# Mutating a minibinder against a RelE/ParE family toxin

The target was a bacterial RelE/ParE family toxin from a type II toxin-antitoxin system.

Target sequence: MTENTRPIGWVRAARKALAAFPPVVQDRINSALTIAAEGSKADIAKPLTGLGPRVMQVAVRYRTDTYRAVYTTEFKEELWVLHAFKKKSKKGVRTPRLEVELLRARLGHLRLELRK

Starting binder sequence: GPTPAERERMRRFLESQKRIFKLAGFDSEAEAMAFFRQNLSAQPLLQPFAPYLIREYRAFVRRELAR

All structures and outcomes here were predicted by a model, and none was tested experimentally.

## The first helix and the end of the second

The first mutant combined R12N and I20K in the binder's first helix. Binder Arg12 had only grazed target Glu77, while Ile20 had rested against target Gly9, Glu78 and Trp80. The mutant scored far below the starting design, which remained the reference, the best design so far and the basis for further mutations. No reliable binding pose was predicted. Putting a charge in place of a nonpolar side chain at the interface was a plausible cause, although the two mutations were not separated.

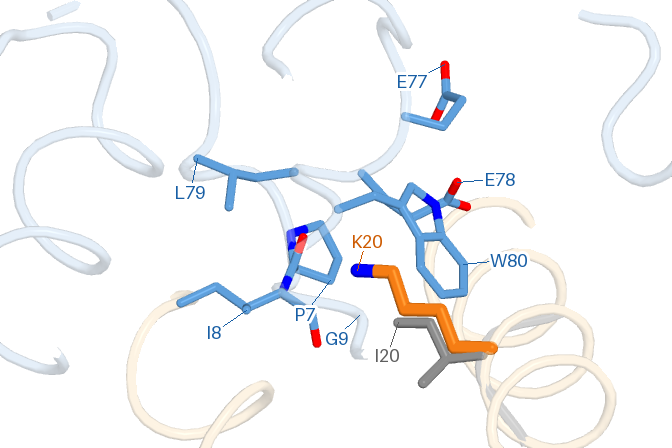
I20K, laid onto the earlier pose near target Gly9, Glu78 and Trp80, with the old side chain gray, the new one orange and target residues blue. Throughout, dashed lines are the polar contacts of just the one model drawn; the text goes by what most predictions agree on, which may be fewer bonds.

Next came Q17M in the first helix and A42R in the second. Binder Gln17 had brushed target Pro7, and Ala42 had sat against target Thr5. This pair scored above the reference, and both mutations were carried forward. Met17 made as little contact as the glutamine had, but Arg42 reached target Ile8 and Thr34 and hydrogen-bonded to the latter. Binder Ser16 also settled against target Pro7. The longer reach at position 42 seemed the likelier source of the gain, though methionine may have contributed.

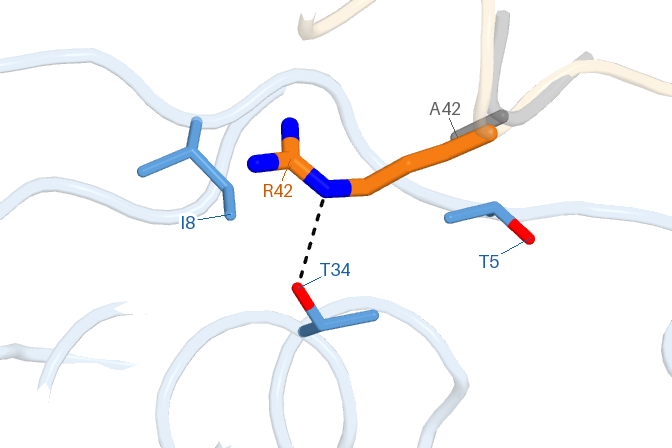
A42R beside target Thr5, Ile8 and Thr34.

## The loop between the helices

G25W changed the binder's connecting loop, and the accompanying E31Q changed its second helix. The Gly25 backbone had hydrogen-bonded to target Arg12 and Arg15, and Glu31 had formed a salt bridge with target Arg15. The result scored far below the reference. Trp25 lay against both arginines and made a backbone hydrogen bond with target Trp10, but Gln31 had no lasting contact, and binder Arg19 left target Leu114. Glycine allows backbone angles that other residues disfavor, so tryptophan may have strained the turn despite its new contacts.

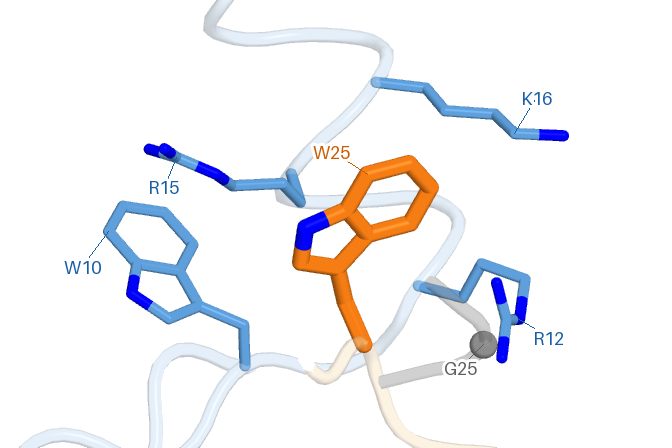
G25W with target Trp10, Arg12, Arg15 and Lys16.

Two binder phenylalanines were replaced together in F13M and F26I. Phe13, in the first helix, had leaned on target Pro7, and Phe26, in the loop, on target Arg15. The mutant scored about level with the reference and was not kept. Both new side chains made only faint contact, and binder Gly25 lost its hydrogen bond to target Arg15. Apparently neither ring was essential when another hydrophobic residue took its place.

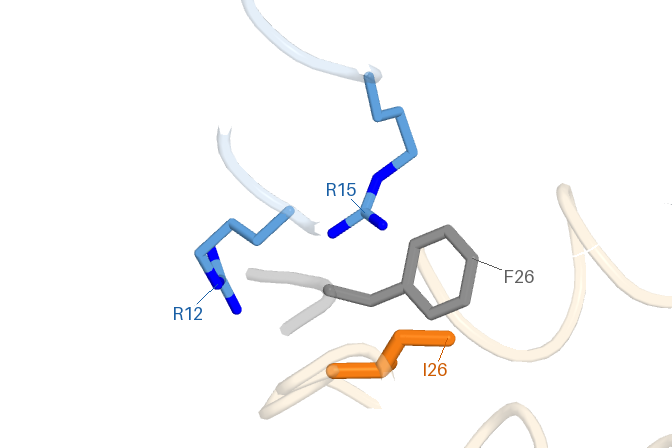
F26I near target Arg12 and Arg15.

## The helix faces along the target

The mutant with S16A and I20K altered neighboring turns of the first helix. Binder Ser16 had touched target Pro7 and hydrogen-bonded to target Glu78 and the Glu77 backbone, while Ile20 had covered target Gly9, Glu78 and Trp80. It scored far below the reference. The pose shifted, with Ala16 disengaged and Lys20 pairing with target Glu78 while touching Trp80 and Leu114. Some packing was gained elsewhere, but binder Arg12 and Arg19 lost their salt bridges to target Glu77 and Glu78. The lysine may have won its charged partner at the expense of the surrounding interactions.

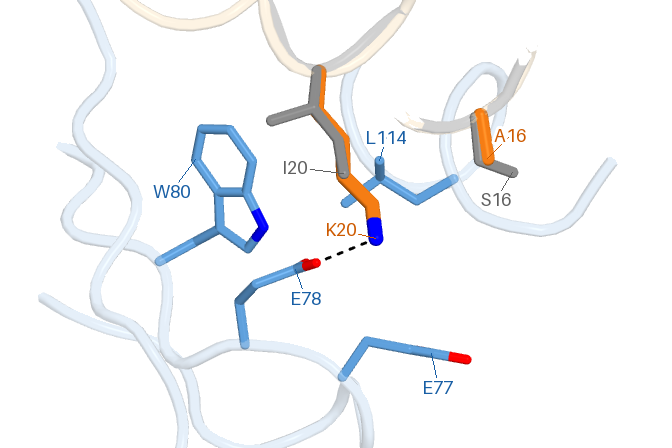
I20K and S16A near target Glu77, Glu78, Trp80 and Leu114, with the old binder laid onto the new pose.

E31L, made alone, replaced the binder glutamate that had paired with target Arg15. It scored above the reference and took its place. Leu31 hardly reached that arginine, binder Gly25 and Asp27 lost their bonds to target Arg12, and binder Leu23 came away from target Leu114. These contacts did not explain the gain, but the salt bridge at position 31 was evidently dispensable.

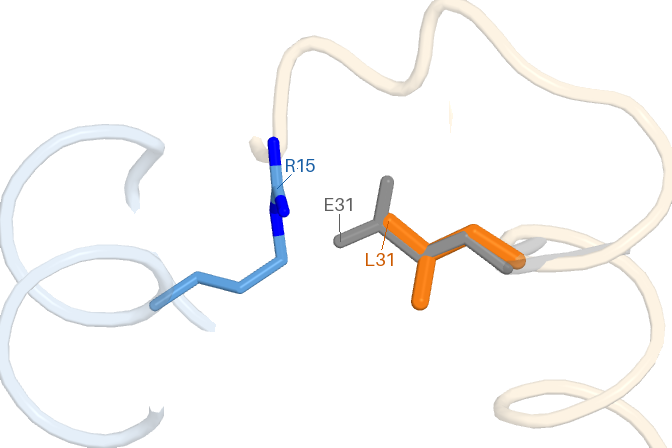
E31L beside target Arg15.

R19F and R42K then exchanged an arginine in each binder helix. Arg19 had formed a salt bridge with target Glu78 and lain against Leu114, and Arg42 had rested on target Ile8 and Thr34. Together the mutations scored far below the new reference. Phe19 retained only the Leu114 contact and Lys42 only the Thr34 contact. Lost charge near target Glu78, lost packing at target Ile8, or both could have been responsible.

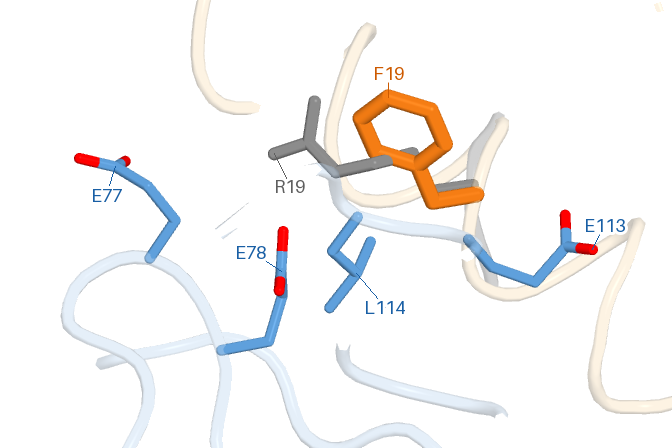
R19F among target Glu77, Glu78, Glu113 and Leu114.

Another mutant joined I20A to Q38Y. Binder Ile20 had fitted against target Gly9 and Trp80, whereas Gln38, in the second helix, had just skimmed target Trp10 and Asn30. Its score fell far below that of the reference. Tyr38 gained packing with target Trp10 and a hydrogen bond to Thr34, but Ala20 scarcely reached the target, and binder Arg42 slipped off target Ile8. Alanine probably left a gap at position 20, though the tyrosine may also have disturbed Arg42.

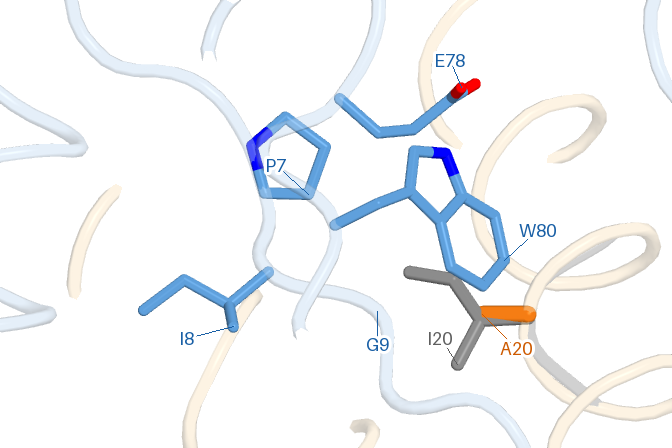
I20A with target Pro7, Ile8, Gly9, Glu78 and Trp80.

The single mutation S16H replaced the binder serine that had nestled against target Pro7 and Glu78 and hydrogen-bonded to the glutamate. This mutant scored far below the reference. The model could not place it reliably on the target, so there were no new contacts to interpret. An imidazole ring was probably too bulky for a site that had held a small hydroxyl group.

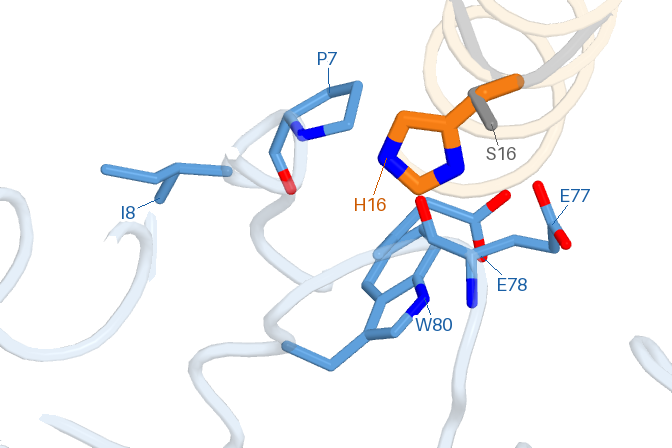
S16H laid onto the earlier pose, near target Pro7, Glu77, Glu78 and Trp80.

## Around target Arg15 and the nearby strand

A24G, at the end of the first helix, was paired with L31E, a return to the starting residue. The backbone of binder Ala24 had hydrogen-bonded to target Arg15, which Leu31 had only grazed. The pair scored above the reference, and both mutations were kept. Gly24 preserved the backbone bond, Glu31 formed salt bridges with target Arg15 and Lys16, and binder Ile20 and Leu23 packed more extensively.

This design differed only by A24G from the reference that preceded E31L, so glycine accounted for the net gain across those two steps. It may have let the end of the helix settle more comfortably against the target.

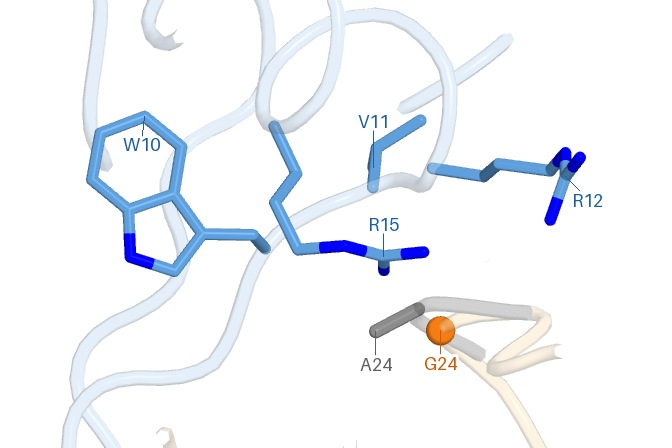
A24G near target Trp10, Val11, Arg12 and Arg15.

F35W and N39T both lay in the second helix. Binder Phe35 had contacted target Trp10 and Arg15, while Asn39 had touched target Pro7 and hydrogen-bonded to the Ile8 backbone. The combination scored far below the reference. Trp35 lay against target Ile8 and Trp10 and took over the bond to Ile8, leaving Thr39 only the Pro7 contact. Binder Ser16 lost its hold on target Pro7 and Glu77, and Glu31 its bridge to target Lys16. The larger ring or the shorter, branched threonine may have upset the fit along the strand.

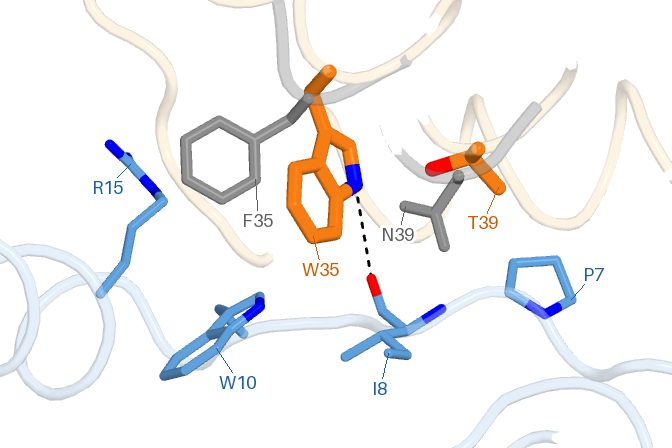
F35W and N39T with target Pro7, Ile8, Trp10 and Arg15.

Back in the loop, G25D came with D27E. The backbone of binder Gly25 had bonded to target Arg12 and Arg15, and Asp27 had paired with target Arg12. This mutant scored below the reference. Both new side chains formed salt bridges with target Arg12, while binder Glu31 lost its bridge to target Lys16. As with G25W, the turn may have needed glycine more than it needed extra contacts.

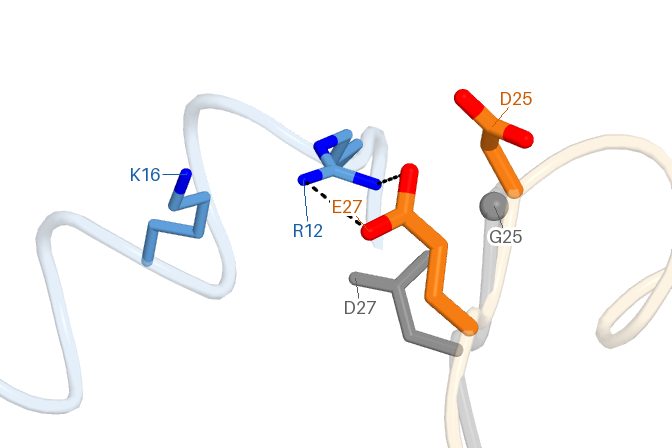
G25D and D27E near target Arg12 and Lys16.

## The flanks of the interface

R19Y and R42G were introduced together. Binder Arg19 had engaged target Glu78 and Leu114. Arg42 had lain across target Ile8 and Thr34, hydrogen-bonding to Thr34 and, through its backbone, to Thr5. The score dropped far below that of the reference. Tyr19 touched target Leu114 and Lys116 without a salt bridge, and Gly42 barely reached target Thr5. Besides losing contacts, glycine may have loosened the second helix, but either mutation could have contributed.

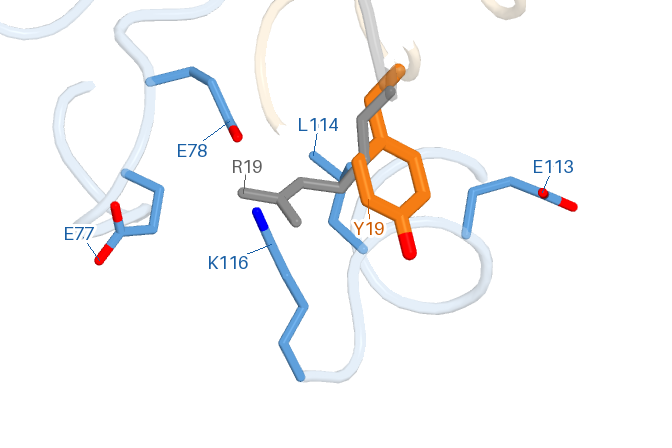
R19Y among target Glu77, Glu78, Glu113, Leu114 and Lys116.

R12K and R19N changed the binder arginines that had paired with target Glu77 and Glu78, respectively. The mutant scored below the reference. Lys12 maintained its salt bridge, whereas Asn19 kept only the contact with target Leu114. That pointed to the shorter, uncharged residue at position 19 as the likelier cause.

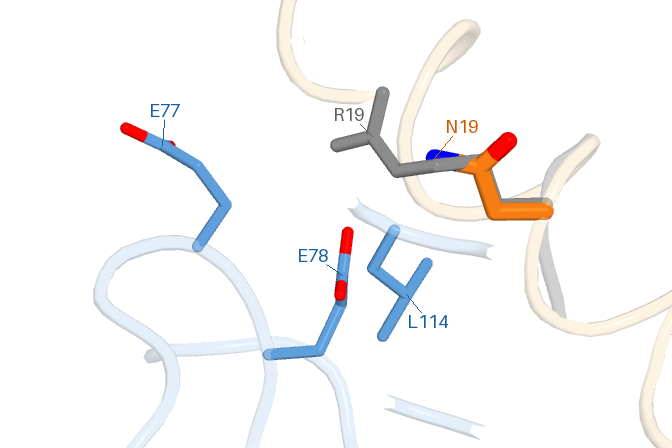
R19N near target Glu77, Glu78 and Leu114.

F26D was combined with L45Q, which lay in the loop after the second helix. Binder Phe26 had rested on target Arg15, and Leu45 had brushed target Asn4. The two scored far below the reference. Asp26 formed a salt bridge with target Arg15, and Gln45 grazed target Glu3. However, binder Gly24 lost its bond to target Arg15, Glu31 its bridge to target Lys16, and Arg42 its packing against target Thr34. Since isoleucine had been tolerated, position 26 may have needed hydrophobic bulk more than a complementary charge.

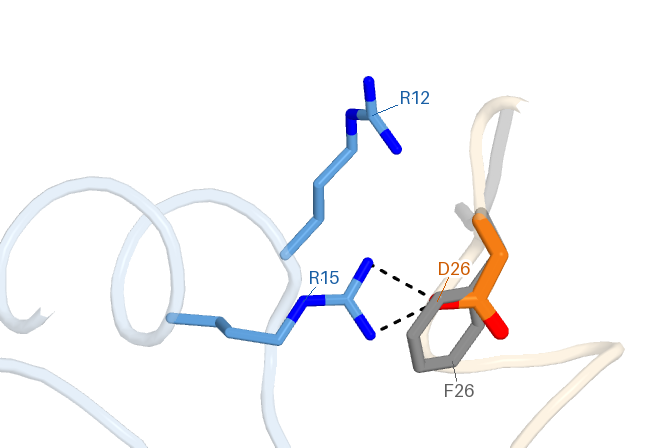
F26D beside target Arg12 and Arg15.

In the mutant carrying R12M and R42V, one replaced binder arginine had paired with target Glu77, and the other had contacted target Thr5, Ile8 and Thr34. It scored below the reference. Met12 found no stable partner, and Val42 only skimmed target Thr5 and Thr34. The missing salt bridge and valine's short reach were both plausible causes.

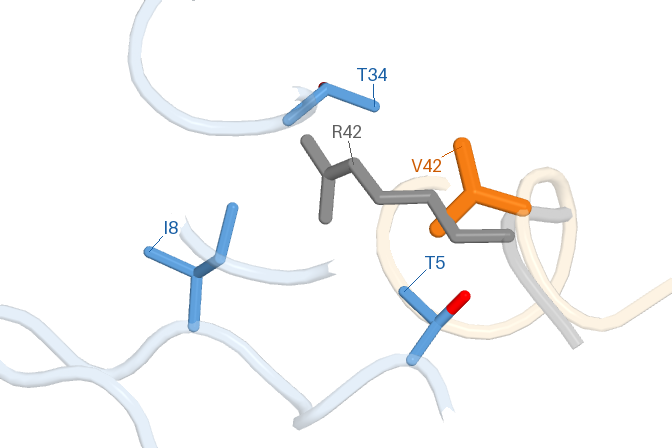
R42V with target Thr5, Ile8 and Thr34.

R42Y alone put an aromatic ring where the binder arginine had spanned target Ile8 and Thr34 and bonded to Thr5 and Thr34. Its score was about unchanged, and the reference kept arginine. Tyr42 preserved the packing without the hydrogen bonds, suggesting that covering target Ile8 and Thr34 mattered more here than charge or hydrogen bonding.

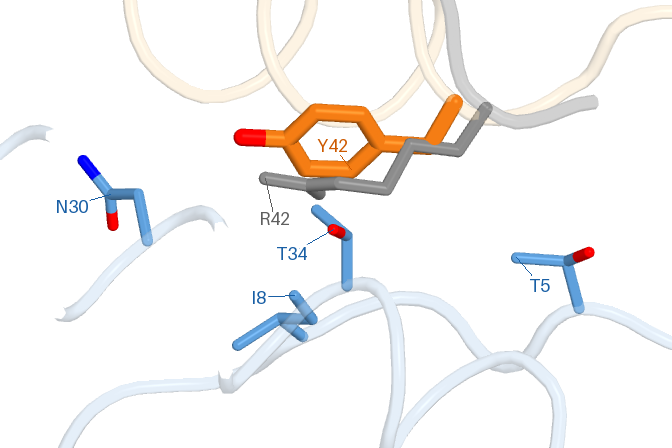
R42Y near target Thr5, Ile8, Asn30 and Thr34.

R19K was made alongside F35Y. Binder Arg19 had paired with target Glu78 and touched Leu114, and Phe35 had lain against target Trp10 and Arg15. The mutant scored on a par with the reference and was not adopted. Tyr35 kept the same partners, and Lys19 retained target Leu114 but lost the salt bridge. That bridge therefore seemed optional, and a long, positive side chain near the target's glutamates may have been enough.

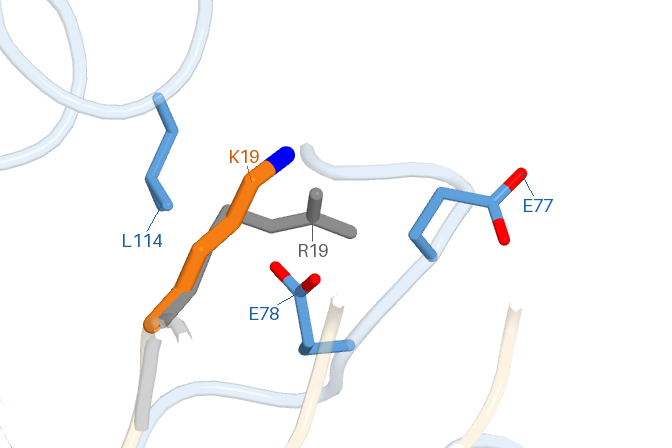
R19K near target Glu77, Glu78 and Leu114.

L46R changed a binder loop residue that had made no persistent contact with the target. It scored about the same as the reference and was not retained. Arg46 likewise found no partner, while binder Pro44 gained contact with target Thr2 and Gly25 lost its bond to target Arg15. The position probably lay too far from the interface to matter much.

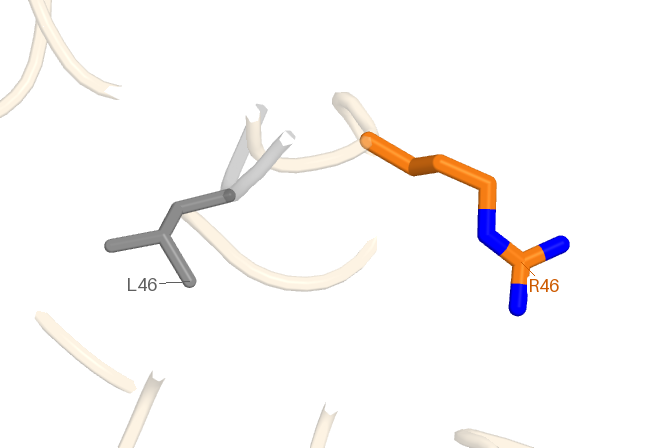
L46R, with the old binder laid onto the new pose and no target residue close enough to draw.

## The interface as a whole

The best design was the reference established by A24G and L31E. It differed from the start by Q17M, A24G and A42R, scored far above it, and had a confidently predicted interface.

Final binder sequence: GPTPAERERMRRFLESMKRIFKLGGFDSEAEAMAFFRQNLSRQPLLQPFAPYLIREYRAFVRRELAR

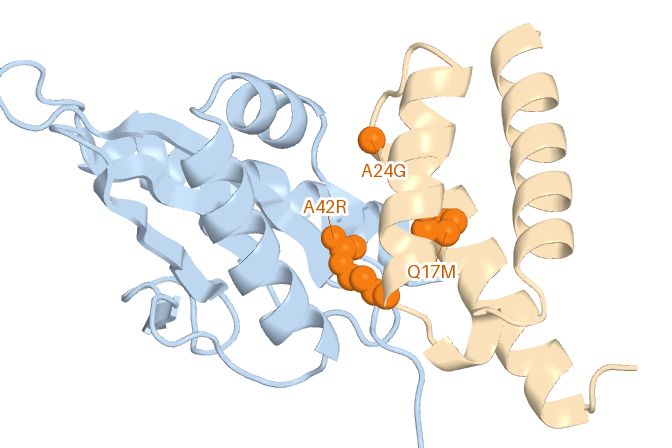
The final complex, with the target pale blue, the binder pale orange and side chains that differ from the start as orange spheres.

In the binder's first helix, the predictions favored a small polar Ser16 beside target Glu77 and Glu78 and a hydrophobic Ile20 over target Gly9 and Trp80, with long, positive side chains at binder positions 12 and 19. In the turn facing target Arg12 and Arg15, they favored glycine at 24 and 25 and a hydrophobic residue at 26. In the second helix, they favored phenylalanine or tyrosine at 35 against target Trp10, Asn39 bonded to the backbone of target Ile8, and arginine or tyrosine at 42 to cover target Ile8 and Thr34. Binder position 31 accepted either glutamate or leucine.

The predictions disfavored histidine at binder position 16. They also disfavored mutants with lysine or alanine at 20, uncharged residues at 12 or 19, a side chain at 25, aspartate at 26, Trp35 with Thr39, or short residues at 42, although that evidence came from paired mutations. Added salt bridges and hydrogen bonds often failed to raise predicted binding when the existing fit was disturbed.